# Design review: an antibody Fv against required for excision 1-B domain-containing protein

The target is the required for excision 1-B domain-containing protein from Catostomidae, possibly just one domain of it. Its site is mostly helical, with aromatic and aliphatic side chains among charged and polar ones.

Target sequence: MAPTDLKSLVRRFCVLQAERVEAYKLFEEGHEAYLRTGPHYDFEHYKQLVHEITKAFCGISKEVLEIKEQLHQDFDRPDLSEHIEKLQINEKKKLELTAKLQLAKQNALDHPEDEEFQEKVREIKQDFIKNKAVLAEILQDFKYDSEEPE

Starting Fv: VH: QVQLVQSGAEVKKPGSSVKVSCKASGGANLFYGYGWVRQAPGQGLEWVGSVGMYNGKTNYARKFQGRVTITADKSSNIAYMELTSLRFEDTAVYYCARHIDLSPFNPDSYYDYQMTVWGQGTTVTVSS VL: QSALTQPPSASGSPGQSVTISCTGTYNDFGNYDYFSWYQQHAGKVPKLMIFEVSKRPSGVPDRFSGSKSGNTASLTVSGLQAEDEADYYCSSVDLDEKELVFGGGTKLTVL

This is the structural model for those sequences.
Amino acid sequence: MAPTDLKSLVRRFCVLQAERVEAYKLFEEGHEAYLRTGPHYDFEHYKQLVHEITKAFCGISKEVLEIKEQLHQDFDRPDLSEHIEKLQINEKKKLELTAKLQLAKQNALDHPEDEEFQEKVREIKQDFIKNKAVLAEILQDFKYDSEEPE
Amino acid sequence: QVQLVQSGAEVKKPGSSVKVSCKASGGANLFYGYGWVRQAPGQGLEWVGSVGMYNGKTNYARKFQGRVTITADKSSNIAYMELTSLRFEDTAVYYCARHIDLSPFNPDSYYDYQMTVWGQGTTVTVSS
Amino acid sequence: QSALTQPPSASGSPGQSVTISCTGTYNDFGNYDYFSWYQQHAGKVPKLMIFEVSKRPSGVPDRFSGSKSGNTASLTVSGLQAEDEADYYCSSVDLDEKELVFGGGTKLTVL
């Protein structure tokens, strides 16, 4: 990637966010398929899914950080760079919450009579909702600031 | 109903080695890890190290680097901690505890240390 | 000499509130939600009381609460009861050294 202007850089950032959304969708679908293999879970297939998804997220994150640096250094847009910094902090939290939610869902399936496991799933879903709201606000601010005439 | 059952007490001489086992009776998961925490008589808790179930990756406290090996056997659901070149100050209760292992998503190898399930502890006494 | 500093003791009477502090020597402790608190009665294994700064595991009474300000985490035990007499350890993660760190512990006495 070697964008020559600010608009091209912002466009690439948006494409990367769309790729991130698709990766989460595939991860969720694969995890649901894994849960259907219980109680004799297909651990090896799930491990392969986690490997491929992690590789995708690492690739996306690397490019996003390169864009963050270029916005600051090459285009003198520390405002946009700051939005991406906040985004990356909260995307790391989202990935951690995703793993914790997947763990909690399996525990709840393994102990269907124990309400405490189901309550854990609900608790993590609430954290996930809060995290998604923070991410949406950051992306909205980025899009607004990136389209503002100078 | 997850339980962590550790091997029995050990009496060792200085300079020798000890290997403590920790068997989990509950379900395995890719995102679990097993940590080892020790407590010398009258002292506080001290983390020794951890191993993750995803790829067997370990983190050791710097104090123990070079003397400790932590492993996990996925097929038997047993974690092990081996401590070598034992000293008198290694006399402690050694706990295993299960935590979350996020190493698949964080290549810097730190863990979310929610240690919710603890073994009963293994007393290791280093005496001449 | 832990990177997390706790007072060595705290005390209160039944029904009162007691707050135990845990202060990190590295500034990065405050940037993440990795603070936890463990309770240990004499001769017993540690028990997780608070994780992610302020969350309680199932089965932990709501009179136990946690908070954080900068590099300082706090455990508050309200409505103090005799069974709360125990040692309390905070923990967090040193991201630079990739280590779990425990505080030195606080002995809570119920008067």

Binder residues carry H: for the heavy chain or L: for the light chain, and target residues have no prefix. Numbering is sequential along each chain. All structures and binding effects described here are computed, and none is measured.

At the start, CDR-H1 lies against F43, Y46, V50 and L103, CDR-H3 reaches F27, L95 and A99, and CDR-L2 forms salt bridges with K100 and D127. Each mutant is made from, and compared with, the best design so far, called the template.

## 1. H:Y54A + L:D96K

With H:Y54A + L:D96K, predicted binding is stronger, and the mutant becomes the template. In CDR-H2, alanine gives up the tyrosine's contact with V50 but keeps the backbone hydrogen bond to K47. Position L:96, in CDR-L3, has no consistent target contact before or after. Elsewhere, L:N31 gains a backbone hydrogen bond to K93, and L:Y32 meets I89 and K92. The ring at H:54 appears dispensable, though neither replacement can be credited alone.

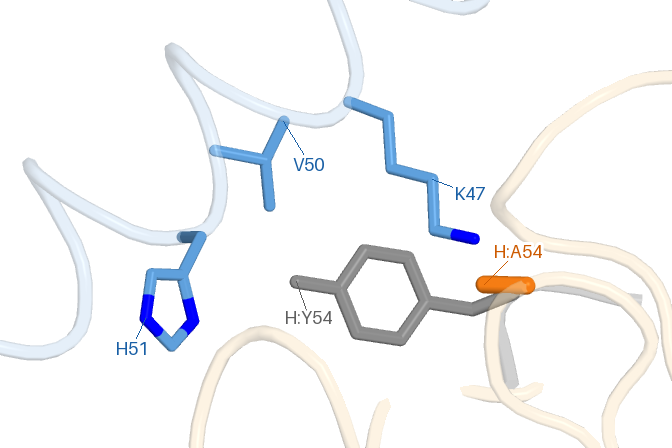
H:Y54A near K47, V50 and H51, with the old side chain gray, the new one orange and target residues blue. Only one of the repeated predictions is pictured each time, with dashes for its possible hydrogen bonds; the description keeps to bonds found in a majority of the models.

## 2. L:Y34F

L:Y34F makes predicted binding far weaker. This CDR-L1 tyrosine rests against E96 and hydrogen-bonds to K92 and E96. Phenylalanine lacks the hydroxyl, which suggests that this polar group helps seat the light chain on a charged stretch of helix. The mutant cannot be placed reliably on the target, so its contacts are unknown.

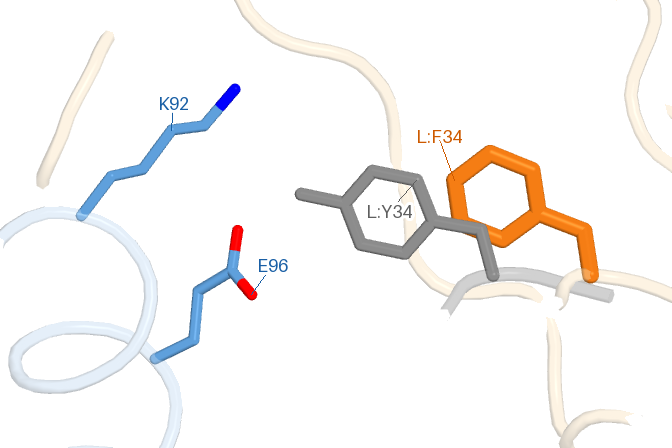
L:Y34F beside target residues K92 and E96.

## 3. H:P107W + L:S58E

Predicted affinity is lower for H:P107W + L:S58E. In CDR-H3, the proline's contact with C58 gives way to tryptophan contacts with K92 and L95. In CDR-L2, serine hydrogen-bonds to E116, whereas glutamate only grazes it. H:P107W + L:S58E also loosens the hold of CDR-L1 on K92 and K93. Crowding by tryptophan or repulsion between the glutamates could be responsible.

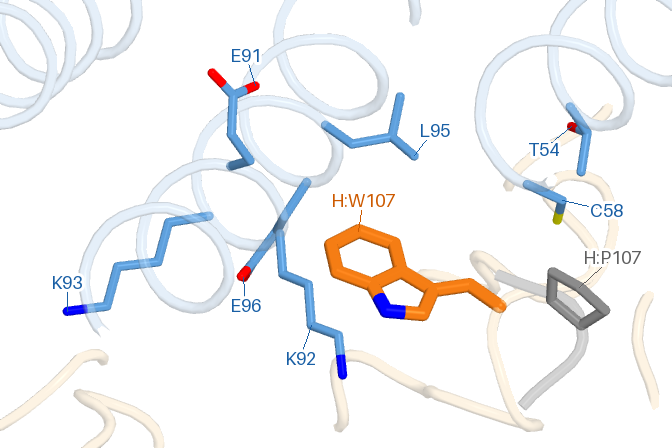
H:P107W with target residues including C58, K92 and L95.

## 4. H:F105L

H:F105L is predicted to be helpful and enters the template. Leucine at this CDR-H3 position keeps the hydrophobic contacts with F27, V50, L95 and A99, drops T98, and adds a backbone hydrogen bond to T54. The smaller side chain may let the backbone settle closer. L:Y34 loses its hydrogen bond to K92, so that particular bond seems inessential.

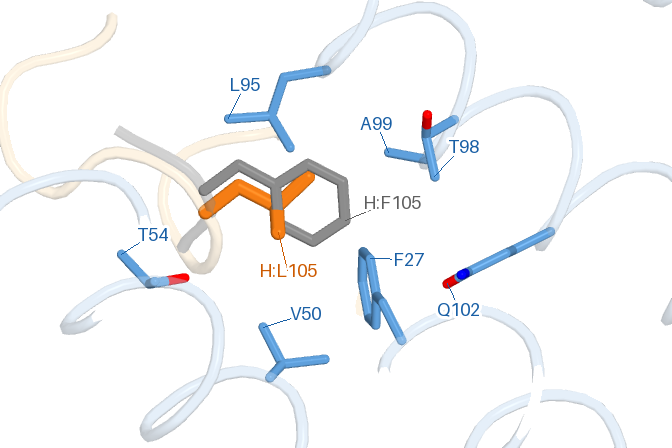
H:F105L among target residues F27, V50, T54, L95 and A99.

## 5. H:L105D

H:L105D gives weaker predicted binding. Aspartate touches H51 instead of the leucine's hydrophobic partners, and both H:105 and H:P104 lose their backbone hydrogen bonds to T54. Burying a carboxylate among nonpolar groups is costly, which probably drives it from the patch.

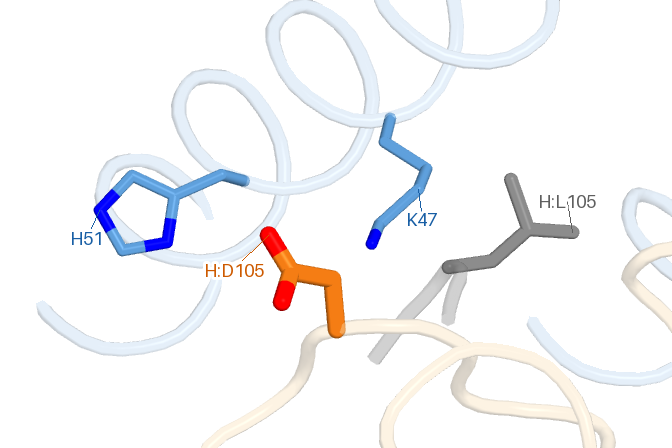
H:L105D near target K47 and H51, with the old binder laid onto the new pose.

## 6. H:L30P

Predicted affinity is higher with H:L30P, which is carried forward. In CDR-H1, proline retains the leucine's contacts with F43, Y46 and K47 but no longer reaches V50. Nearby, H:A28 gains a backbone hydrogen bond to Y34 and contact with F43, while framework residue H:V2 meets F117. Proline restricts the backbone and may favor a loop shape that fits here. That apparently outweighs lost contacts between H:I100 and K100, H:L105 and F27, and L:S58 and E116.

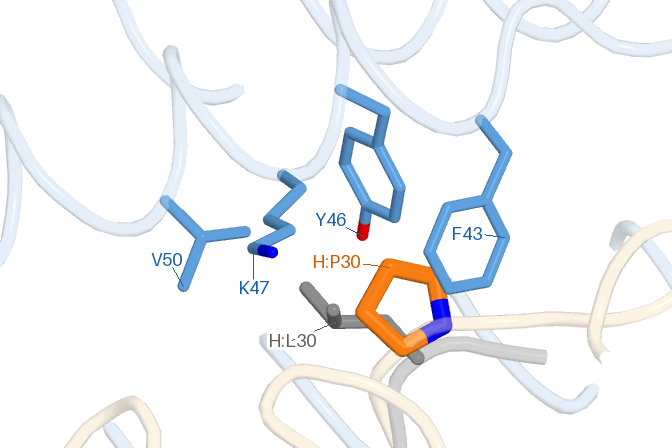
H:L30P beside target F43, Y46, K47 and V50.

## 7. H:N29H

H:N29H is predicted to be harmful. The CDR-H1 asparagine lies against L103 and Q106 and hydrogen-bonds to the latter. Histidine keeps L103 and reaches Y34 but leaves Q106, and H:A54 loses its backbone bond to K47. New contacts elsewhere, including some with F27, do not seem to compensate for the missing hydrogen bonds.

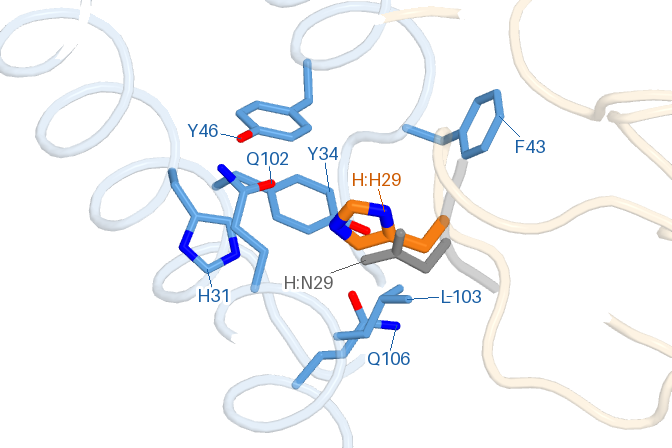
H:N29H with target residues including Y34, L103 and Q106.

## 8. H:N29H + H:G56D

Together, H:N29H + H:G56D lower predicted affinity. Histidine now touches both L103 and Q106, still without the hydrogen bond. Position H:56, in CDR-H2, makes no lasting target contact as either residue. The H:A54 bond to K47 disappears again, as does a salt bridge from H:K74 to E44. Histidine is unfavorable by itself, so the aspartate's share is unclear.

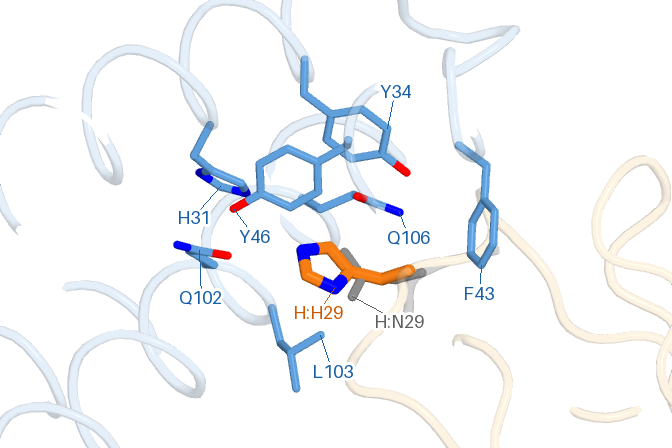
H:N29H in the paired mutant, near target Y34, L103 and Q106.

## 9. H:Y32I + H:A54V

For H:Y32I + H:A54V, predicted binding is much weaker. The CDR-H1 tyrosine leans on L103, while isoleucine finds no stable partner. In CDR-H2, valine touches F43 and K47 but lacks the alanine's backbone hydrogen bond. H:N29 also loses packing against Q106, and H:P30 against K47. Both new side chains are beta-branched and may distort their loops, but their effects cannot be separated.

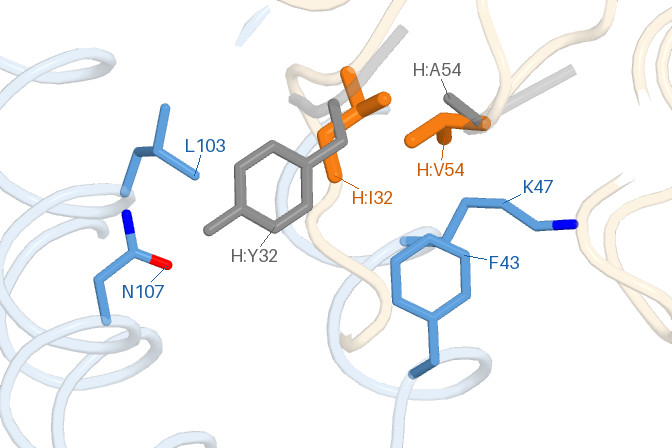
H:A54V and H:Y32I with target F43, K47, L103 and N107.

## 10. H:L105R

H:L105R has lower predicted affinity than the template. Leucine contacts L95, whereas arginine has no persistent target contact. The Fv shifts, gaining contacts through L:N31 but losing those of H:A28 with Y34 and F43. Taken with aspartate, this suggests that the hydrophobic patch suits neither charge.

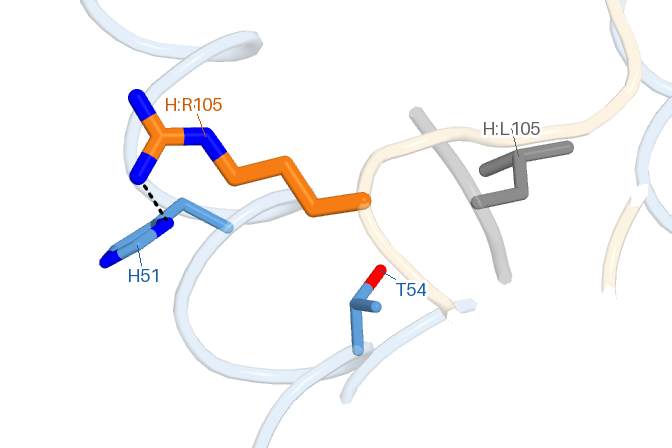
H:L105R near target H51 and T54, with the old binder superimposed on the new pose.

## 11. H:F31D + H:Y110F

The pair H:F31D + H:Y110F is predicted to be harmful. In CDR-H1, phenylalanine sits against Y46, V50 and A99, while aspartate touches L103 in a different binding pose. In CDR-H3, H:Y110 only brushes E96 and K100, and its replacement makes no regular contact. Putting a charge in place of the H:31 ring is the likelier cause, although no mutant isolates it.

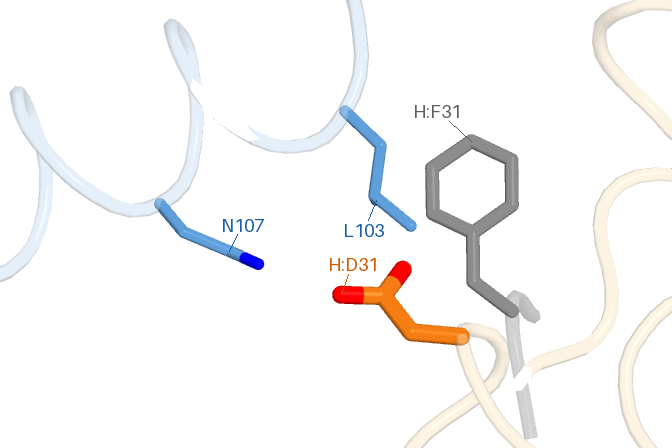
H:F31D near target L103 and N107, with the old binder overlaid on the new pose.

## 12. H:N29L

Predicted affinity is far lower with H:N29L. Leucine touches Q106, but its side chain cannot hydrogen-bond, and the L103 contact goes. Its neighbors suffer too: H:A28 loses the bond to Y34, and H:P30 the contact with K47. Since histidine also forfeits the Q106 bond, the asparagine amide probably helps position this loop.

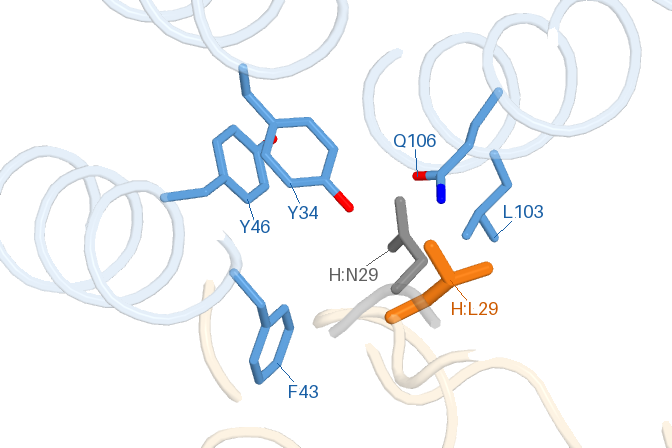
H:N29L among target Y34, F43, Y46, L103 and Q106.

## 13. H:L105F

The reversion H:L105F weakens predicted binding. Phenylalanine reaches F27, V50, T54 and A99 as well as the leucine's partner L95. However, H:N29 loses packing against Q106, and the salt bridge from L:K55 to D127 breaks. The larger ring may improve local contact at the expense of the fit elsewhere.

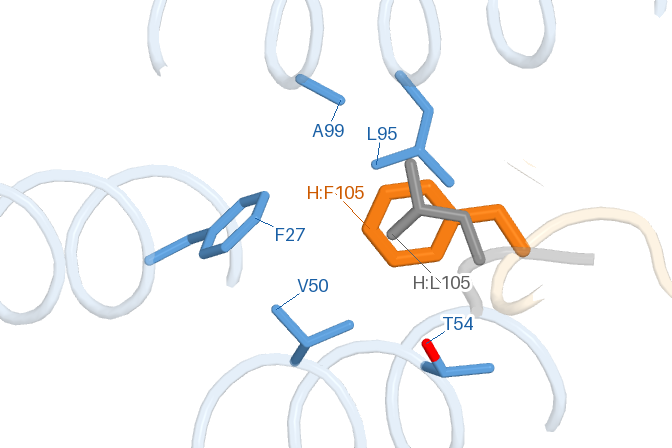
H:L105F with target F27, V50, T54, L95 and A99.

## 14. H:A28V

H:A28V is predicted to be harmless, performing about like the template, which stays unchanged. Either residue touches F43 and makes backbone hydrogen bonds to Y34 and Q106. This CDR-H1 position seems to work mainly through its backbone, which would explain why a slightly larger side chain matters little.

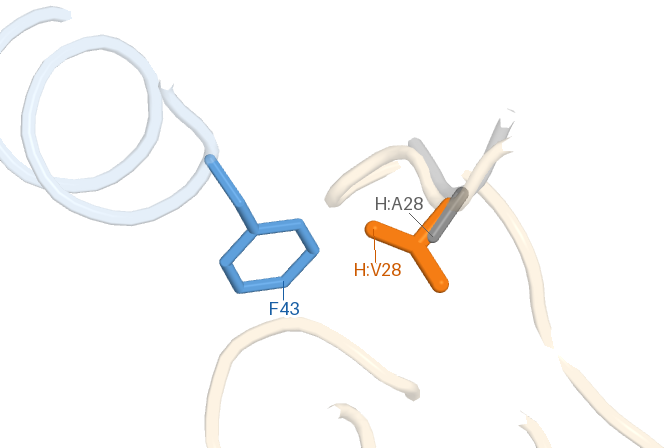
H:A28V beside target F43.

## 15. H:M53L + H:L105F

With H:M53L + H:L105F, predicted binding is weaker. The CDR-H2 methionine rests on F43, while leucine only skims F43 and K47. Phenylalanine at H:105 adds F27, T54 and A99, and H:N106 gains a hydrogen bond to E96, but H:F31 leaves Y46 and H:A54 loses its bond to K47. Phenylalanine is already unfavorable alone, leaving the effect of H:M53L uncertain.

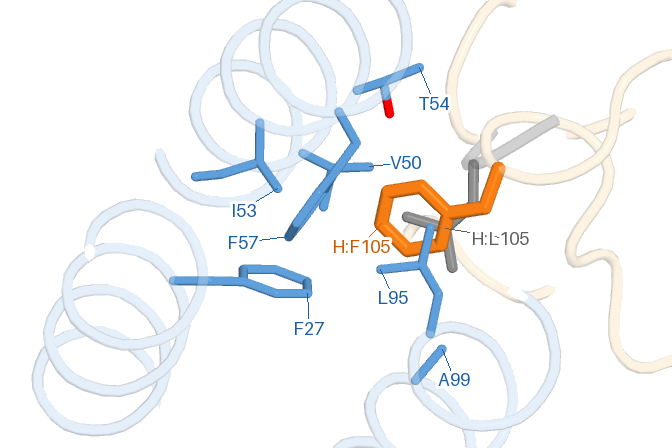
H:L105F in the paired mutant, with target residues including F27, T54, L95 and A99.

## The resulting design

The best design is mutant 6, carrying H:L30P + H:Y54A + H:F105L + L:D96K. Its predicted binding is far stronger than that of the starting Fv, and its interface is modelled with confidence.

Final Fv: VH: QVQLVQSGAEVKKPGSSVKVSCKASGGANPFYGYGWVRQAPGQGLEWVGSVGMANGKTNYARKFQGRVTITADKSSNIAYMELTSLRFEDTAVYYCARHIDLSPLNPDSYYDYQMTVWGQGTTVTVSS VL: QSALTQPPSASGSPGQSVTISCTGTYNDFGNYDYFSWYQQHAGKVPKLMIFEVSKRPSGVPDRFSGSKSGNTASLTVSGLQAEDEADYYCSSVDLKEKELVFGGGTKLTVL

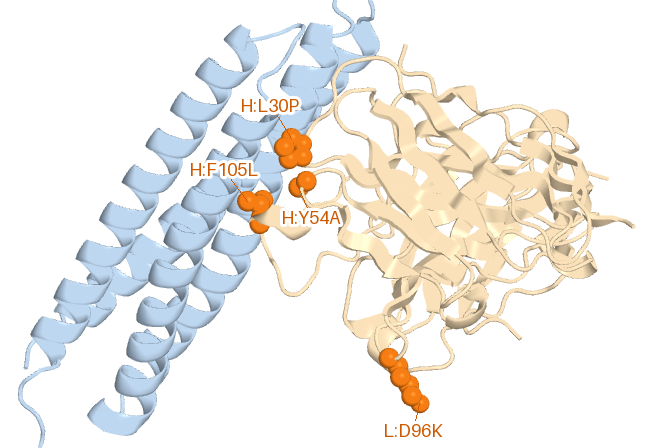
The whole final complex, with the target pale blue, the binder pale orange and side chains that differ from the start as orange spheres.

## What the target wants from a binder

The predictions favor a CDR-H1 fitted closely against F43, Y46, L103 and Q106, with asparagine at H:29 for its hydrogen bond and proline at H:30. Position H:28 accepts alanine or valine. Aromatic residues at H:31 and H:32 and alanine at H:54 also look preferable, though that evidence comes from paired replacements.

In CDR-H3, H:105 does best with leucine, a medium-sized hydrophobic side chain facing L95. On the light chain, the predictions strongly favor tyrosine over phenylalanine at L:34. Salt bridges from L:E52 to K100 and L:K55 to D127 appear in both the starting and final models, but no mutant tests them directly.

The changes to avoid are a charge or a phenyl ring at H:105, loss of the amide at H:29, and removal of the L:34 hydroxyl. Extra contact at one position does not ensure higher predicted affinity, so each replacement should be judged by its effect on the whole interface.